Shaping a minibinder against the J domain of DnaJ 2

The starting design was an 86-residue helical minibinder, set against the J domain of chaperone protein DnaJ 2 from Synechocystis sp. Every structure and binding outcome here came from computation, with nothing measured.

Target sequence: NYYQILGVPRNATAEEIKKSFRKLARQYHPDVNPNDKTAEEKFKDINEAYDVLSDETKRRELDSRL

Starting binder: SNEDKLINILKRILKDQIDNELGGEGIYGEDDDIMDKFLNKYVKDVFDKAGIDADKMTVAKVLDKYSDELDDAIDEYMAEAKARAQ

Co-folded model of the target and the binder:
């Protein structure tokens, strides 16, 4: 669930999603977490979640299935 | 210097976030010097205004403690880039 990955509620605004993405992407950035496979996977998950939730069309499509 | 190393890592992280938000348009390739100077000033301003002792801080601590200031830097760059592009 992409909302859970970003730690935001389903009704989060685009601004809240952006701010959460920035915080998590910085926390799990490979330059902060070198050689950490768990952080690498979280970073990939966070980027995937933001790709969907930051795109209004993709987000609406996701929400229609919930 | 340790401060220079921290600034360079922070700039790289912030640049990645800006690139992601602009979708990787070619404008960054042509404006890298402008972006680099902008991020240098903002990150250094955060260090100076907060009284950060670079010898006692890690990148992780700066990212956690000054997250709002770093977001402001990204937002200001994005606003200036948008104004330039019209």
């Amino acid at each position: 669930n992409y909302y859970q990955i970003l730690g935001v509620p389903r009704n989060a605004t685009a601004e809240e999603i952006k701010k959460s993405f920035r915080k998590l992407a910085r926390q799990y950035h490979p330059d902060v977490n070198p050689n950490d496979k768990t952080a690498e996977e979280k970073f990939k998950d966070i980027n995937e979640a933001y790709d969907v939730l930051s795109d209004e069309t993709k987000r609406r499509e996701l929400d229609s299935r919930l | 210097s340790n401060e220079d190393k921290l600034i360079n890592i922070l700039k790289r992280i912030l640049k990645d976030q800006i690139d992601n938000e602009l979708g990787g348009e070619g404008i960054y390739g042509e404006d890298d010097d402008i972006m680099d100077k902008f991020l240098n000033k903002y990150v250094k301003d955060v260090f100076d205004k907060a009284g950060i002792d670079a010898d006692k801080m890690t990148v992780a601590k700066v990212l956690d403690k000054y997250s709002d200031e770093l977001d402001d830097a990204i937002d200001e760059y994005m606003a200036e880039a948008k104004a330039r592009a019209q």

The binder's helix 1 ran from R12, which paired with target D31, past target H29 and F21 to E21, which paired with target R22. Helix 3 presented two acidic residues, D71 and D75, to a basic patch formed by target K19, R22 and R26. Each variant was built from and compared with the best design so far, called the reference.

1. L14→Q + E21→Q + D71→Q. L14 had grazed target R26, E21 had contacted target K18 and R22, and D71 had formed salt bridges across the basic patch. Predicted affinity fell sharply, and the start remained the reference. No reliable binding pose emerged. Removing two negative charges opposite a positive surface may have contributed.

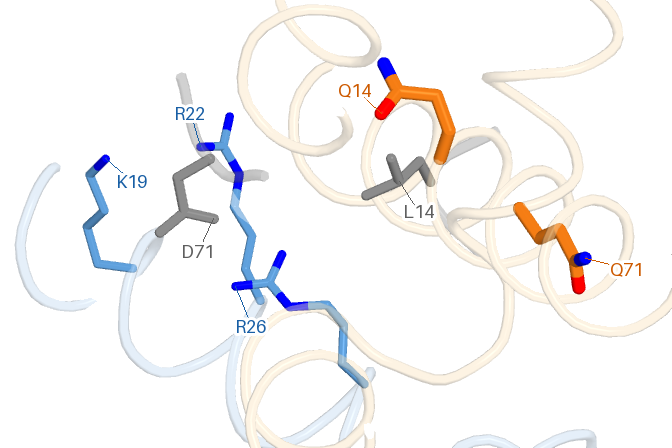
D71→Q and L14→Q overlaid on the reference pose near target K19, R22 and R26, with old side chains gray, new ones orange and target residues blue. The close-ups each come from a single predicted structure, whose polar contacts are dashed; the discussion ignores those that don't recur across predictions.

2. D16→S + N20→F + V46→L. D16 had hydrogen-bonded to target H29, N20 had rested against target F21, and V46 had no lasting contact. This was a far better predicted binder and became the reference. S16 kept the hydrogen bond, while F20 lay against both target F21 and Y50. Matching an aromatic patch with a ring is the likeliest explanation, though that edit was not tested alone.

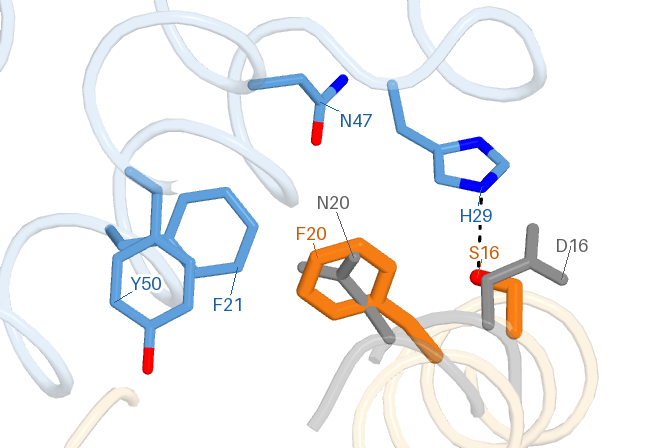
N20→F and D16→S with target F21, H29, N47 and Y50.

3. Q17→A + D71→E. Q17 had hydrogen-bonded to target R26 and the backbone of target R22, and D71 had paired with both arginines. The variant came out far behind in the prediction, with its placement uncertain. Alanine cannot make side-chain hydrogen bonds, and glutamate holds its charge farther out than aspartate, so either edit could have spoiled the fit.

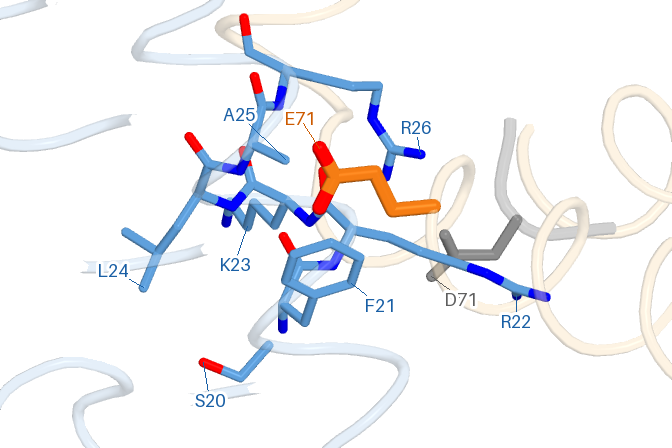
D71→E overlaid on the reference pose beside the target stretch from S20 to R26.

4. I13→Y + F20→V + L70→E. I13 had touched target R26 and H29, F20 the aromatic patch, and L70 target R26. Together the edits were predicted to weaken binding greatly. Y13 and E70 made polar contacts with target R26, and V20 still reached the patch, but binder S16 and Q17 lost their hydrogen bonds. The bulkier tyrosine may have displaced helix 1.

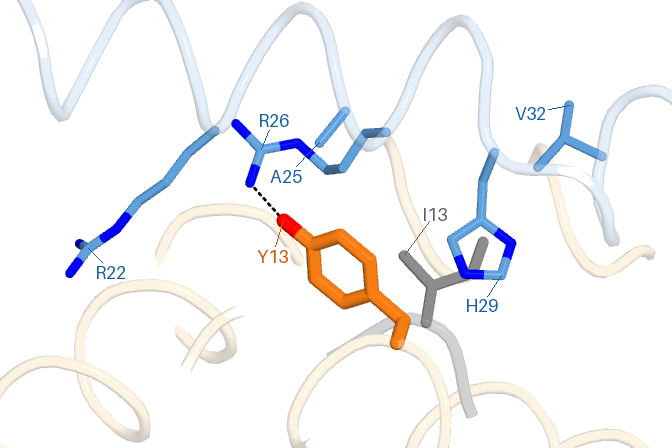
I13→Y among target R22, A25, R26, H29 and V32.

5. F20→Y + D75→V. F20 had covered target F21 and Y50, while D75 had paired with target R22 near the like-charged target E15. The result was far inferior by the score. Y20 kept both aromatic neighbors, but V75 only brushed the arginine. The lost salt bridge or the cost of burying a hydroxyl could account for the drop.

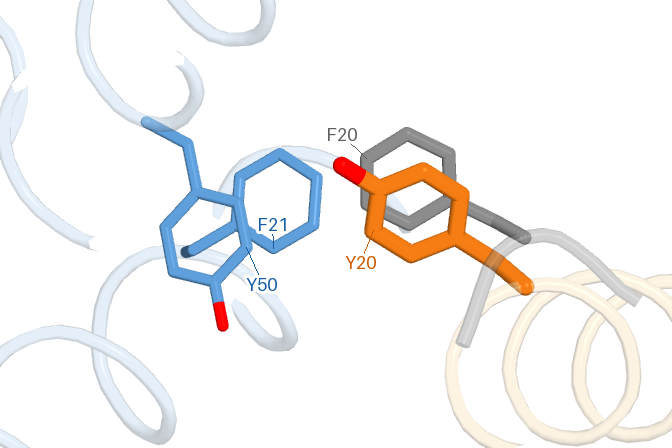
F20→Y with target F21 and Y50.

6. S16→D + G24→L. S16 had hydrogen-bonded to target H29, and G24 had made no consistent contact. Predicted affinity rose, making this the new reference. The restored D16 kept the bond and nestled against the histidine, L24 reached target Y50 and D51, and F20 traded target Y50 for N47. Binder D68 also paired with target K19. Leucine plausibly extended the nonpolar interface and favored the helix, though the two edits were not separated.

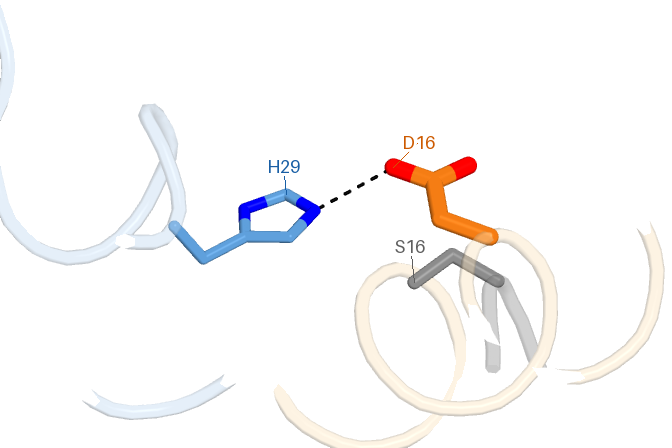
S16→D beside target H29.

7. R12→Q + D16→Y + L70→Y. R12 had formed a salt bridge with target D31, D16 had bonded to target H29, and L70 had leaned on target R26. This was a much poorer predicted binder. Y16 gained contacts with target F43 and N47 and Y70 stayed on target R26, but Q12 scarcely reached its partner, and binder D64 lost a salt bridge to target K23. The added bulk apparently could not offset the lost charge pairs.

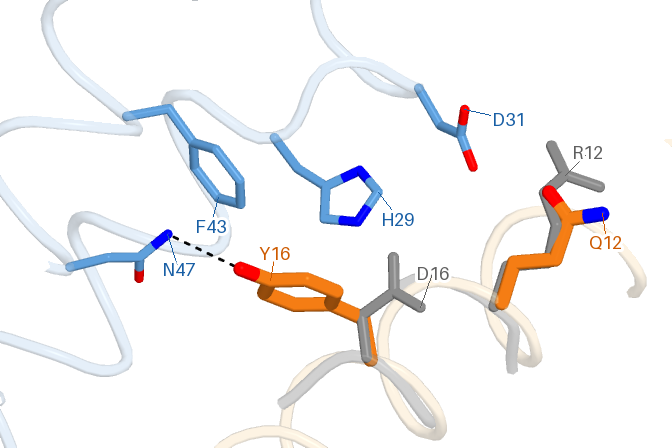
D16→Y and R12→Q with target H29, D31, F43 and N47.

8. L24→K + I34→K + E80→M. Of these, only L24 had steadily touched the target, at Y50 and D51. Predicted affinity was essentially unchanged, so the reference stayed. K24 lay along target Y50 and hydrogen-bonded to target S54. Lysine's long hydrocarbon stem may have stood in for leucine.

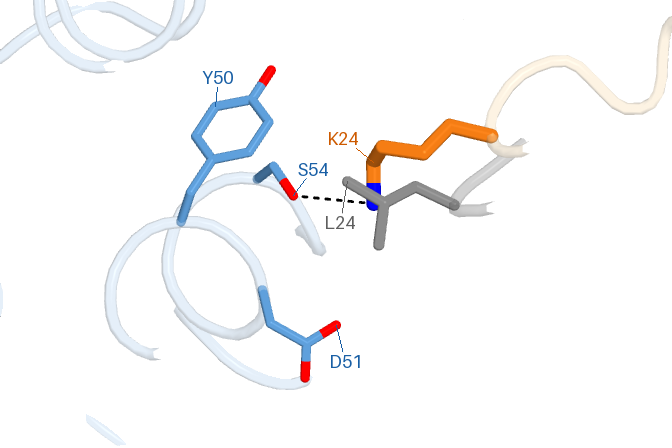
L24→K with target Y50, D51 and S54.

9. I9→A + D71→N. I9 had lightly brushed target D31, and D71 had formed salt bridges with target R22 and R26. The variant came out ahead in the prediction and became the reference. A9 had no lasting contact, while binder I13 now reached target D31. N71 held both arginines through hydrogen bonds. A charge at position 71 thus seemed dispensable, but the contacts did not clearly explain the gain.

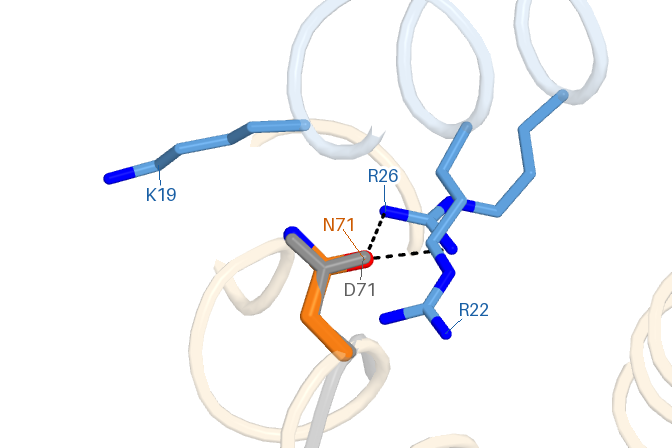
D71→N facing target K19, R22 and R26.

10. N71→D + M78→K. N71 had engaged target R22 and R26, and M78 had no regular partner on the target. The prediction was about level, and neither edit was kept. D71 regained its salt bridge to target R26, while K78 put a positive charge near target R22. These effects may have cancelled, or aspartate and asparagine may serve similarly here.

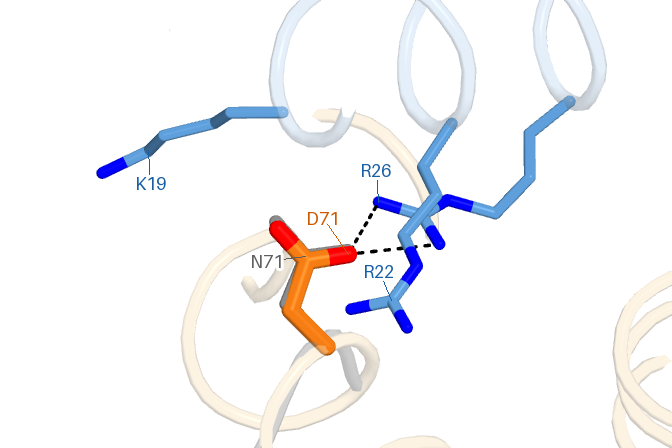
N71→D facing target K19, R22 and R26.

11. L24→Q + A60→D + A83→K. L24 had rested on target Y50 and D51, A60 had skimmed target V32, and A83 had no stable contact. Predicted affinity dropped steeply. Q24 hydrogen-bonded to target D51 and S54 but left the tyrosine, and binder D68 lost its pairing with target K19. Losing nonpolar contact at position 24 may have hurt, as may placing charged D60 near a valine.

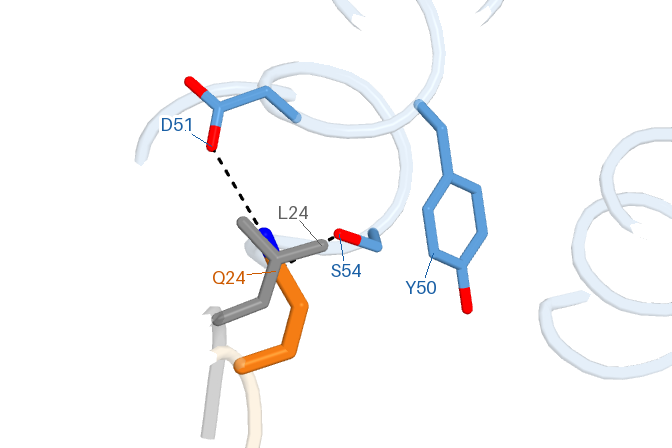
L24→Q with target Y50, D51 and S54.

12. G29→E + L63→I. G29 had sat in a loop without a steady target contact, and L63 had lain against target R26. The variant was comparable by the score, leaving the reference in place. E29 found no partner and I63 kept the arginine contact, as might be expected of a swap between similar side chains.

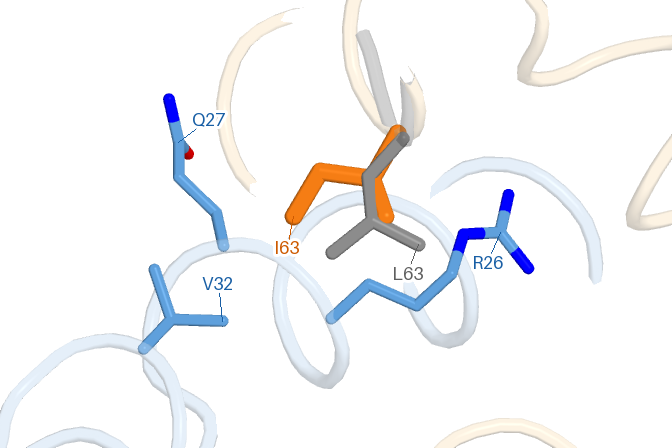
L63→I near target R26, Q27 and V32.

13. E21→D + D75→N. Both old residues had formed salt bridges with target R22, and D75 also with target K18. The pair was predicted to weaken binding severely. D21 kept its bridge, but N75 offered only a hydrogen bond to the arginine, and binder N71 lost its backbone hydrogen bond there. Less charge at 75 and shorter reach at 21 are both plausible causes.

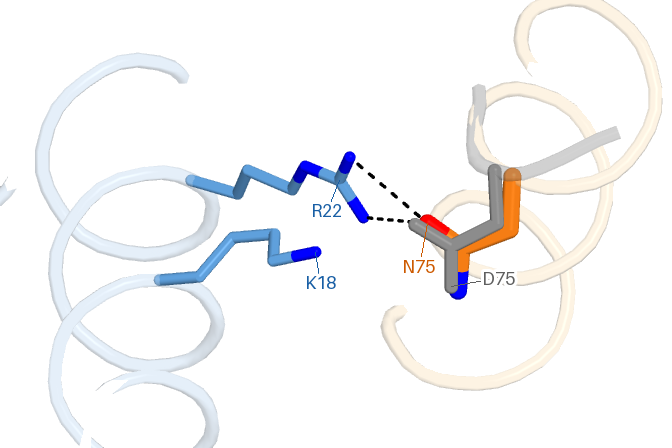
D75→N with target K18 and R22.

14. F20→W + N71→Q + I74→E. F20 had touched target F21 and N47, N71 both arginines of the basic patch, and I74 target R22. The variant fell far behind in the prediction and could not be placed with confidence. The larger side chains at 20 and 71 may have crowded the interface, while glutamate at 74 removed a nonpolar support for the arginine.

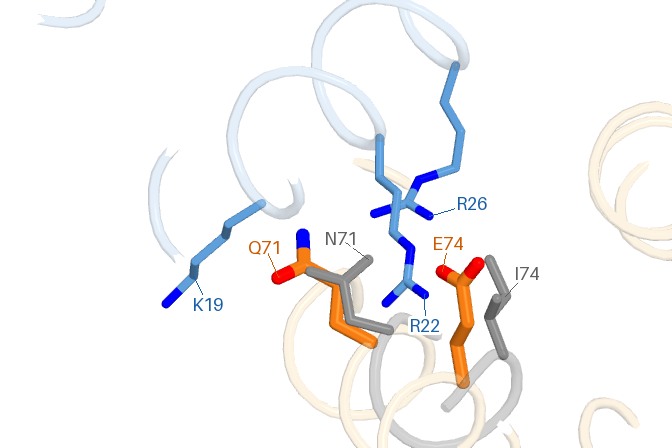
N71→Q and I74→E overlaid on the reference pose near target K19, R22 and R26.

15. D16→Q + E21→Q + S67→Y. The old residues had made polar contacts with target H29, R22 and R26, respectively. This was a far poorer predicted binder, with no dependable pose to inspect. Neutralizing position 21 rules out its salt bridge, and tyrosine may have been too large for the serine's space.

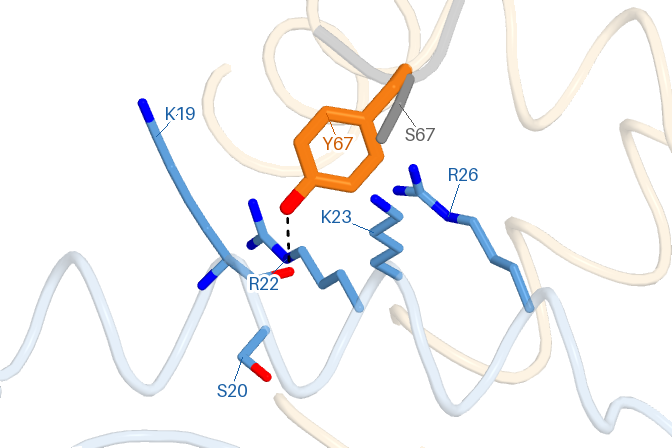
S67→Y near target K19, R22, K23 and R26.

16. R12→P + F20→Y + N71→L. R12 had paired with target D31, F20 had met target F21 and N47, and N71 had bonded to target R22 and R26. Predicted affinity fell heavily, and the binding arrangement was unresolved. Proline probably disturbed helix 1 as well as removing a charge, and leucine lacks asparagine's hydrogen-bonding side chain.

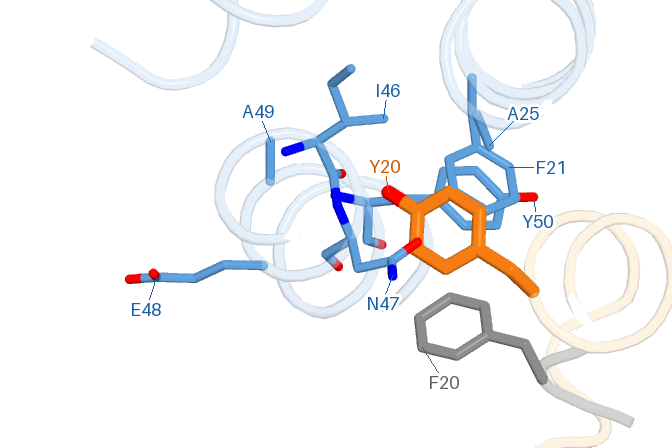
F20→Y overlaid on the reference pose near target F21, N47 and Y50.

The best design overall was variant 9, which differed from the start by I9→A + N20→F + G24→L + V46→L + D71→N. It was a far better predicted binder than the start, with a confidently modelled interface.

Final binder: SNEDKLINALKRILKDQIDFELGLEGIYGEDDDIMDKFLNKYVKDLFDKAGIDADKMTVAKVLDKYSDELNDAIDEYMAEAKARAQ

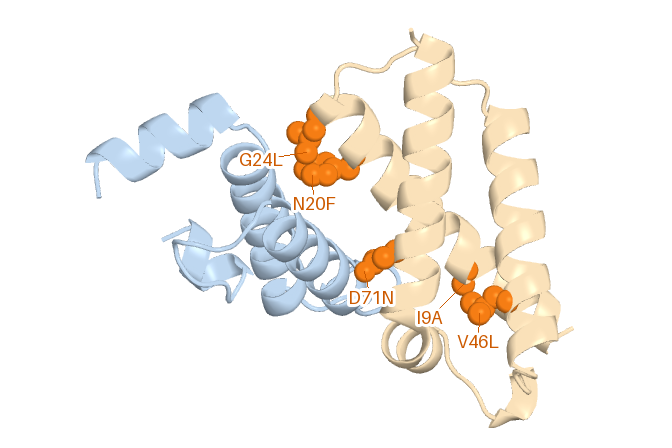
The final complex, with the target pale blue, the binder pale orange and side chains that differ from the start as orange spheres.

Against this target, the predictions favor a binder that surrounds the target's R22 and R26 with mixed chemistry. On the binder, that means acids at 21 and 75, hydrogen bonds from Q17 and S67, a short asparagine or aspartate at 71, and nonpolar support from L70, I74 and leucine or isoleucine at 63. Binder D68 adds a salt bridge to target K19.

Along helix 1, they favor phenylalanine at 20 against target F21, and a side chain with a substantial hydrocarbon portion at 24, such as leucine or lysine, against target Y50. Farther back, arginine at 12 pairs with target D31, while isoleucine at 13 and a small hydrogen-bonding residue at 16 meet target H29.

Because the edits came in groups, the cautions about individual positions are inferences. The predictions disfavored variants that removed the charge at binder positions 12, 21 or 75, put glutamine, glutamate or leucine at 71, replaced Q17 or F20, or introduced tyrosine at 13, 16, 67 or 70.